Q: The target is an NTP pyrophosphohydrolase from Bifidobacteriaceae.

Target sequence: MSTKQLDMSVTPRIVSSTDVFSGPIFTVKDVRIALRTKDGDDVTIRRQLIDHAPAVILLPHDTERDLYLVEKEYRVGRNGYVMGVPAGLIDAEEDPRHAMLRELREETSVVADDYDVIEAAQCYSSEGMTNEMAYTYVLDLHKWHYEQQDLDPDEYVSYRWVDWDELTTCGIREAHSFIAIQCEQMRRMRAGR

Starting minibinder: SEDEDWIELSKLFIQAYRLQNKFRANGKDADSPEFKEIFKLLSKGIPESIEKIRKLIEELLKQ

The predicted pose of the binder on its target:
Amino acid sequence: MSTKQLDMSVTPRIVSSTDVFSGPIFTVKDVRIALRTKDGDDVTIRRQLIDHAPAVILLPHDTERDLYLVEKEYRVGRNGYVMGVPAGLIDAEEDPRHAMLRELREETSVVADDYDVIEAAQCYSSEGMTNEMAYTYVLDLHKWHYEQQDLDPDEYVSYRWVDWDELTTCGIREAHSFIAIQCEQMRRMRAGR
Amino acid sequence: SEDEDWIELSKLFIQAYRLQNKFRANGKDADSPEFKEIFKLLSKGIPESIEKIRKLIEELLKQ
């Protein structure tokens, strides 16, 4: 970075953006950005951007049994099957709350019949390298059912309903899951649960 | 192994959930001590409880 002072009142300008990899989940862009200095000059910096669709992350809570839905899923960043909460991508122009309920049904077969939505956070996953915006929810399920009455247990082995003690001790290391769990911790404390 | 225990506990939950719904639909006691114990054990996820869960399910199936 130049030792000249940046004029942060001037919006940075993308000078060039080149796709250096495109996969089924994200694109990596090599980006050059012009930053205005207070002298009226521009300095160019170079950054890599992981261009990624926004996501929903949800902690489903069966309020009748006081259980939380968790999953085991392969995660390439850890090269292993790891514990987490349900998550999915938001479709173009889709409302995040609609995406949350859709992803719950599509991934876990859980249909919310009577529920409350708690917004835990809306934040970037890692804005230094990706534009992924994450919408994190706690979902109080007062009534729910599996979409198929004849659900085959062999088809749903990735998911378990666990109590609070298991949820907080099972080794989840995913940041948005932590946010949802911390939100629920505060809610439990205030309710005397 | 931990993966095998995870899979079995997941399957047992589905089996117990479906059995509880069948009890409710048939006017049987879906809130019996056996059901309460099953879901308590499943919620803790302790692998040593798998055989006890199976036995409780077997007891309910006899009803």

A: All structures and binding changes here are computed predictions, not measurements.

Q: What does Y17L+S43A do?

A: It is predicted to weaken binding greatly. In the starting binder, Tyr17 on helix 1 lies against target Trp144 and Tyr146, while Ser43 on helix 2 shares a backbone hydrogen bond with target Asp163. The mutant cannot be placed reliably. Losing the aromatic ring may matter, but neither substitution is isolated.

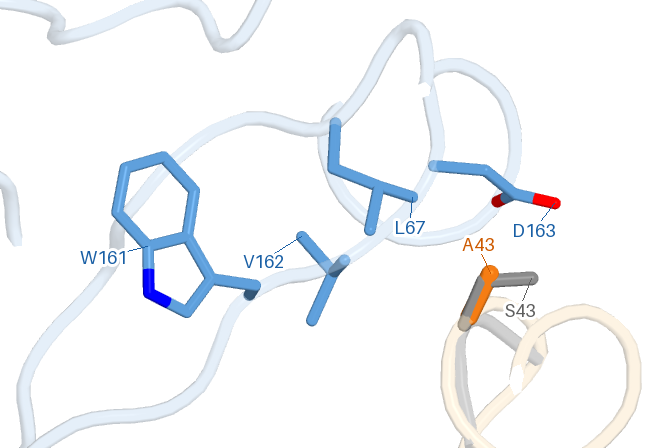
S43A overlaid on the earlier pose near target Leu67 and Asp163, with the old side chain gray, the new orange and target residues blue. Dashes in these pictures mark polar contacts in a single prediction; the text counts only contacts that most of the models share.

Q: And N26E+L42V?

A: This mutant comes out far ahead in the prediction and becomes the best design so far. Binder position 26, on helix 1, has no steady target contact before or after, and Val42 on helix 2 keeps the backbone hydrogen bond to target Arg160. Binder Trp6 gains contact with target Val70, and binder Ser43 with target Leu67 and Val162. The helices may settle more snugly, through either substitution or both.

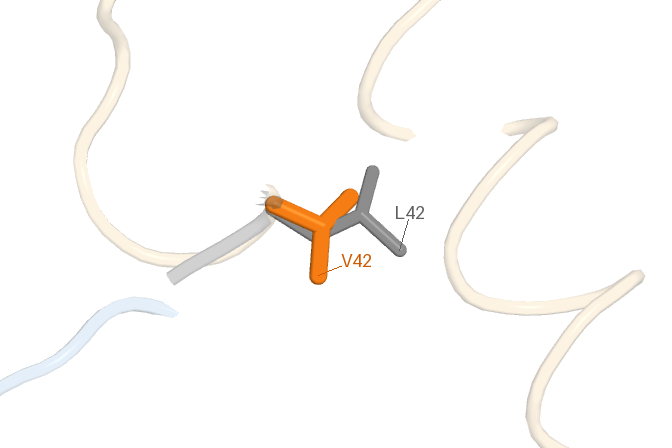
L42V, with no target residue near enough to draw.

Q: What about W6L?

A: The modelled interaction gets much weaker, with no dependable pose. The binder's Trp6 nestles among target Val70, Glu71, Lys72, Met83 and Ser158 through Arg160, and hydrogen-bonds to the Val157 backbone. Leucine lacks the ring's hydrogen-bond donor and probably cannot fill that space.

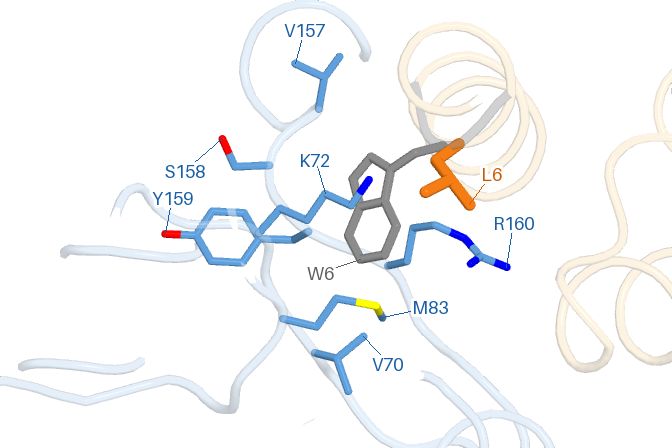
W6L overlaid on the earlier pose, among target Lys72, Met83, Val157 and Arg160.

Q: How does E2D fare?

A: It is expected to help, and is carried forward. Either acidic side chain at the start of helix 1 only grazes target Lys72. Binder Arg18 gains packing against target Leu151, while binder Trp6 loses target Val70. These shifts don't clearly explain the gain.

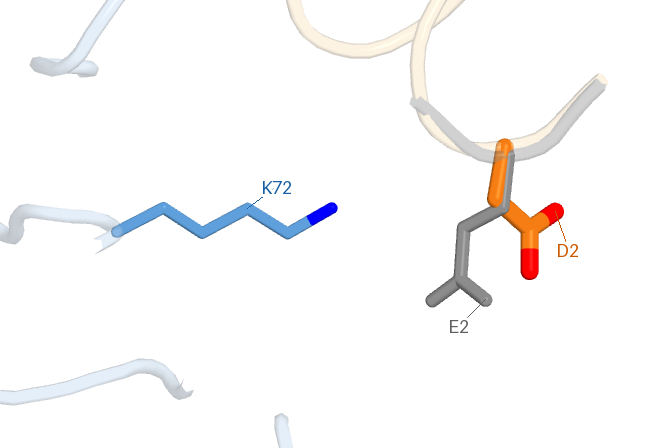
E2D beside target Lys72.

Q: What happens with D3A+I7L?

A: The pair is computed to be highly unfavorable, leaving the binder's placement uncertain. Alanine cannot keep binder Asp3's salt bridge to target Lys72, and leucine reshapes binder Ile7, which rests on target Val157. Either could be responsible.

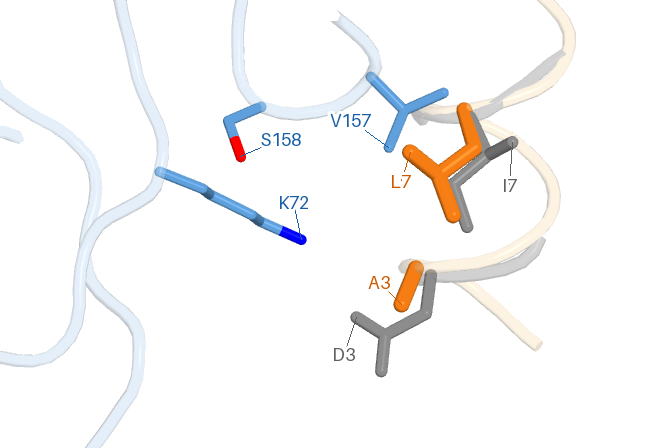
D3A+I7L on the earlier pose, near target Lys72 and Val157.

Q: And K11R?

A: It comes out behind in the prediction. The binder's Lys11 lies along target Pro153, Asp154 and Val157, forming a salt bridge with Asp154. Arginine keeps the bridge but packs only against Pro153, suggesting that shape matters alongside charge.

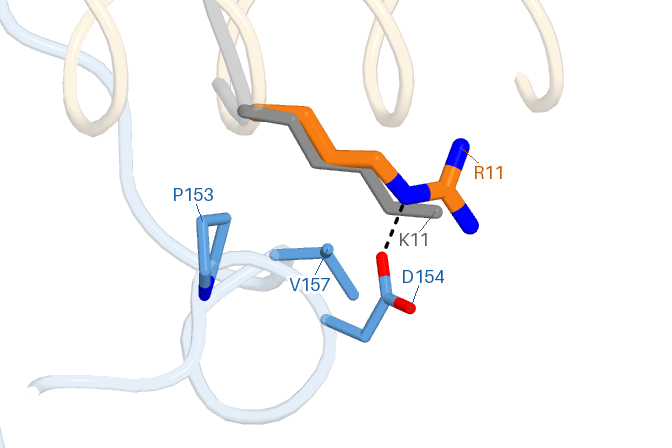
K11R with target Pro153, Asp154 and Val157.

Q: What does D3Q+R24T do?

A: It is expected to hurt badly, and no trustworthy pose emerges. Binder Asp3 pairs with target Lys72, and binder Arg24 with target Glu64, though near the like-charged Arg65. Neutral replacements give up salt bridges at both ends of helix 1, which may outweigh any relief from repulsion.

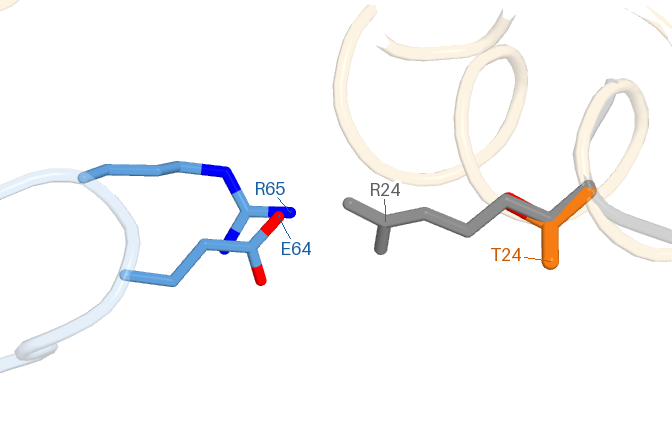
R24T on the earlier pose, beside target Glu64 and Arg65.

Q: How about R18F?

A: The modelled interaction gets far weaker. Binder Arg18 hydrogen-bonds to the target backbone at Asp150 and Leu151 and leans on Leu151. Phenylalanine finds no lasting contact. Binder Ser10 also loses its bond to target Tyr156, and binder Ile14 its contact with target Tyr146. This target loop seems to need a hydrogen-bond donor.

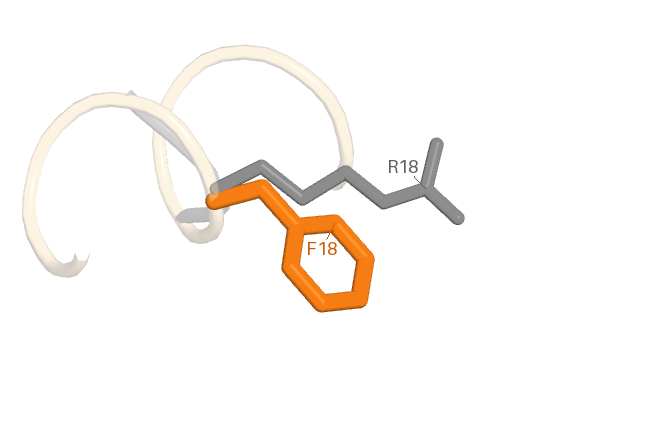
R18F with the old binder overlaid on the new pose and no target residue near enough to draw.

Q: And S10D+S43G?

A: This mutant falls far behind in the prediction, without a settled pose. Binder Ser10 touches target Val157 and hydrogen-bonds to the backbone of Tyr156 and Tyr159, where a charged aspartate may fit poorly. Glycine removes binder Ser43's side chain from beside target Leu67, Val162 and Asp163. This pair alone cannot separate the effects.

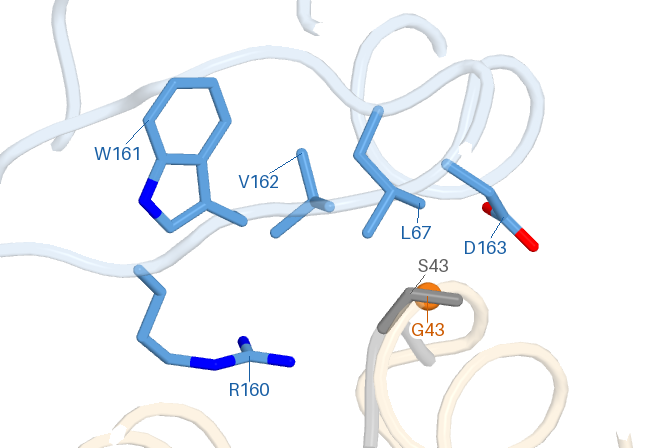
S43G on the earlier pose, near target Leu67, Val162 and Asp163.

Q: What about Y17F+R18H?

A: It is predicted to weaken binding sharply, and the new contacts are uncertain. Phenylalanine lacks the hydroxyl through which binder Tyr17 bonds to the target's Trp144 backbone. Histidine may be too short to replace binder Arg18 at target Asp150 and Leu151.

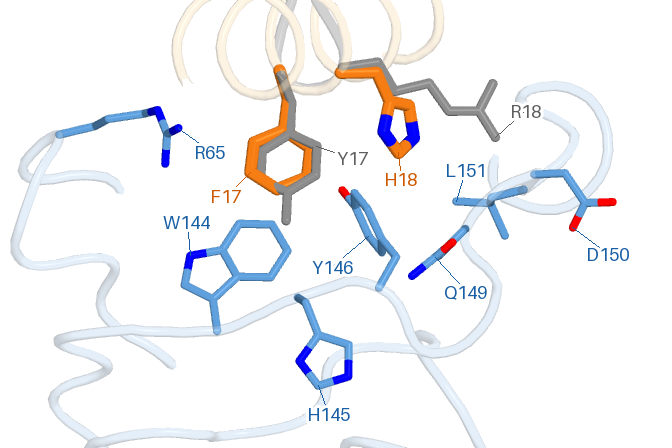
Y17F+R18H on the earlier pose, with target Trp144, Tyr146, Asp150 and Leu151.

Q: How does I7L+Y17F compare?

A: It is computed to be very unfavorable, with no reliable placement. Both substitutions are conservative, but one moves a side-chain branch beside target Val157 and the other removes the hydroxyl bonded to target Trp144. Either detail could matter.

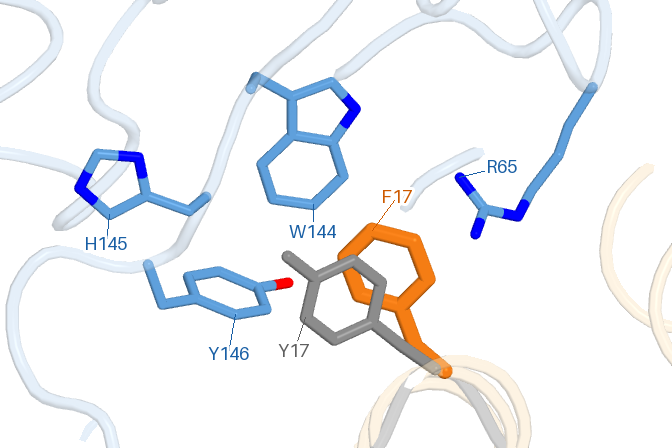
Y17F on the earlier pose, near target Trp144 and Tyr146.

Q: And L9E?

A: The modelled interaction gets much weaker, and the pose becomes doubtful. Binder Leu9 rests against target Arg160. Glutamate offers an opposite charge, but the contact probably depends on nonpolar packing, which arginine's long side chain also supports.

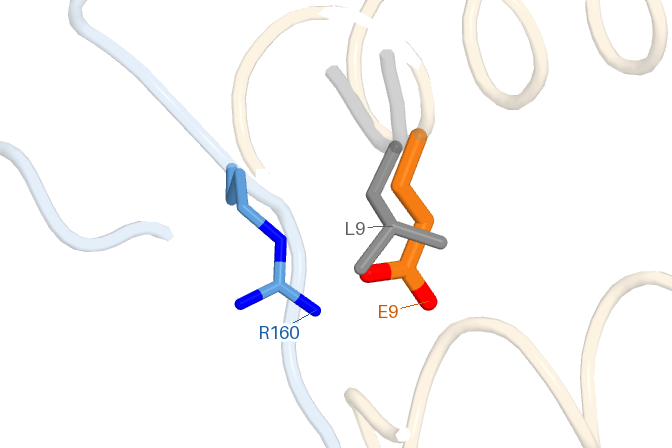
L9E on the earlier pose, beside target Arg160.

Q: What does L9W+S43M do?

A: It is expected to hurt severely, and yields no convincing complex. Binder Leu9 already meets target Arg160, and binder Ser43 sits against target Leu67, Val162 and Asp163. Larger side chains may crowd either site.

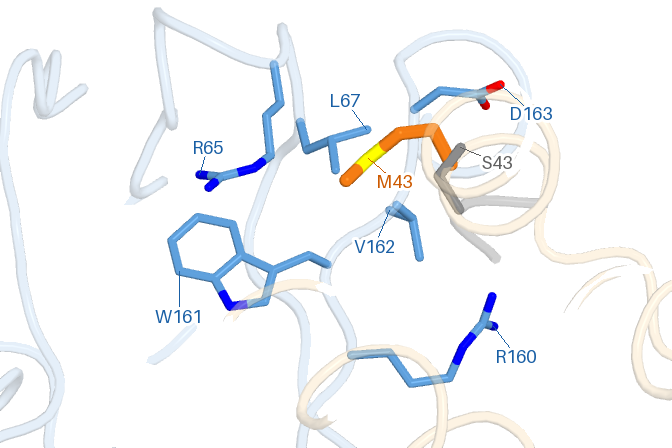
S43M on the earlier pose, near target Leu67, Val162 and Asp163.

Q: What about R18Q+S43G?

A: It is predicted to strengthen binding and becomes the best design so far. Binder Gln18 keeps the packing and hydrogen bond at target Leu151, while binder Gly43 keeps the backbone bond to target Asp163. On helix 1, Phe13 gains contact with target Tyr146, Ile14 reaches target Tyr156, and Tyr17 bonds to the target's Tyr146 backbone. On helix 2, Val42 loses its bond to target Arg160, and Lys44 its salt bridge to target Asp163.

Closer seating of helix 1 may outweigh those losses, though neither substitution earns sole credit. Glycine's acceptability here also points toward S10D as the problem in S10D+S43G.

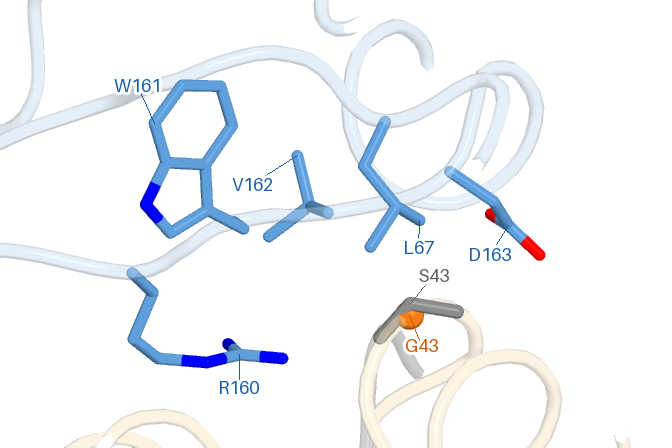
S43G with target Leu67, Arg160, Val162 and Asp163.

Q: How does I14E fare?

A: It comes out far behind in the prediction, with its position on the target unresolved. Binder Ile14 sits among target Tyr146, Leu151, Pro153 and Tyr156. Burying a charge in that largely hydrophobic patch is probably costly.

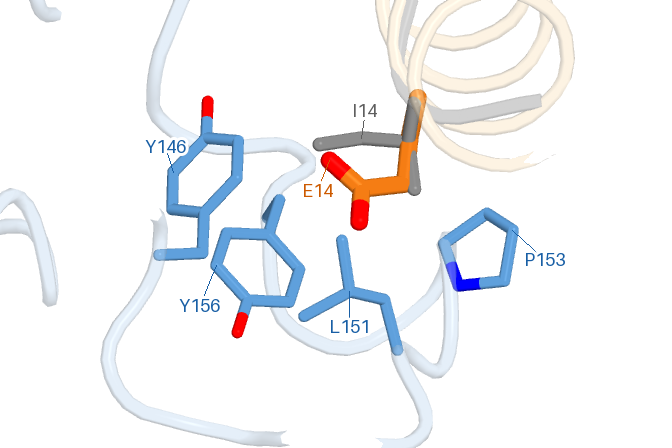
I14E on the earlier pose, among target Tyr146, Leu151, Pro153 and Tyr156.

Q: And K44A?

A: Predicted binding is essentially unchanged, and the substitution is not kept. Binder Lys44 now only brushes target Asp163 and Glu166, as does alanine, so its charge appears to add little.

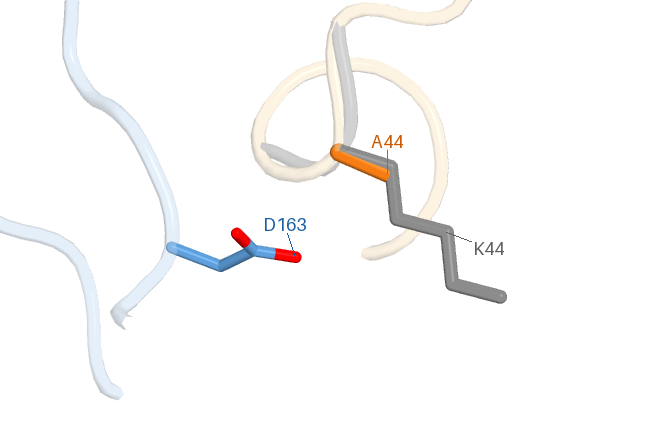
K44A beside target Asp163.

Q: What happens with I7V+F39W?

A: The pair is computed to be strongly unfavorable and gives no clear pose. Valine shortens binder Ile7 where it meets target Val157, while tryptophan enlarges Phe39 on helix 2, against target Arg65. A gap, crowding or both could explain it.

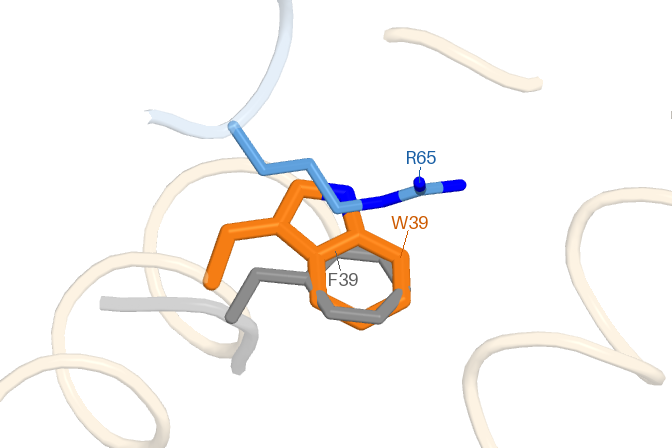
F39W on the earlier pose, beside target Arg65.

Q: And Y17F+V42F?

A: It is predicted to weaken binding greatly, leaving the arrangement uncertain. Binder Tyr17 contacts target Trp144, Tyr146 and Leu151, and phenylalanine cannot keep its bond to the Tyr146 backbone. Binder Val42 only skims target Arg160 and Trp161, but a bulky ring may not fit. Every mutant containing Y17F fares poorly, which implicates the hydroxyl without isolating it.

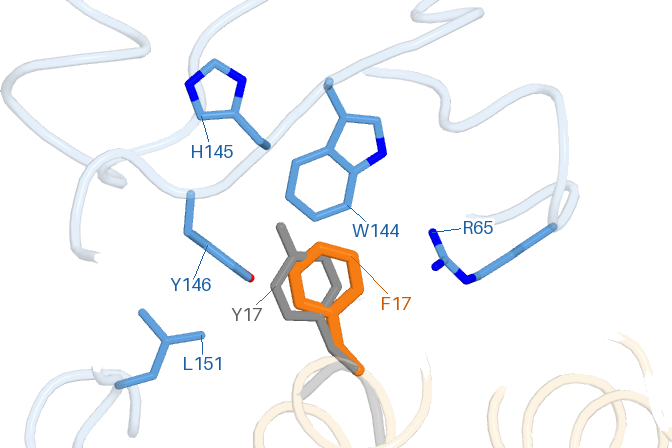
Y17F on the earlier pose, with target Trp144, Tyr146 and Leu151.

Q: Which design is best overall?

A: The one carrying E2D+R18Q+N26E+L42V+S43G, which comes out far ahead of the start in the prediction and has a confidently modelled interface.

Its sequence: SDDEDWIELSKLFIQAYQLQNKFRAEGKDADSPEFKEIFKLVGKGIPESIEKIRKLIEELLKQ

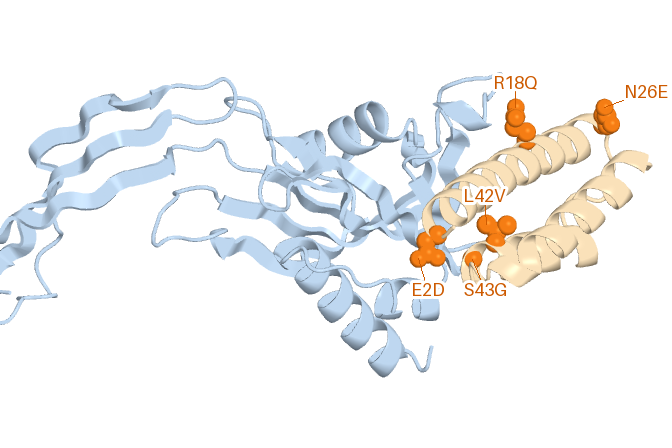
The whole final complex, with the target pale blue, the binder pale orange and side chains that differ from the start as orange spheres.

Q: What does this target want from a binder?

A: The predictions favor an interface carried by binder helix 1. Single substitutions support a large aromatic hydrogen-bond donor at Trp6, nonpolar side chains at Leu9 and Ile14, and lysine at position 11 facing target Asp154. Binder position 18 suits a donor such as glutamine or arginine that reaches the target's Leu151 backbone. Paired substitutions suggest, less firmly, keeping the binder's branched Ile7, the hydroxyls of Ser10 and Tyr17, and the charges of Asp3 and Arg24.

On helix 2, the favored design has Phe39 against target Arg65, a compact Val42, and Gly43 bonding through its backbone to target Asp163, while binder Lys44 appears dispensable. The predictions argue against putting acids at nonpolar contacts, removing donors that reach the target backbone and, more tentatively, adding bulk to helix 2.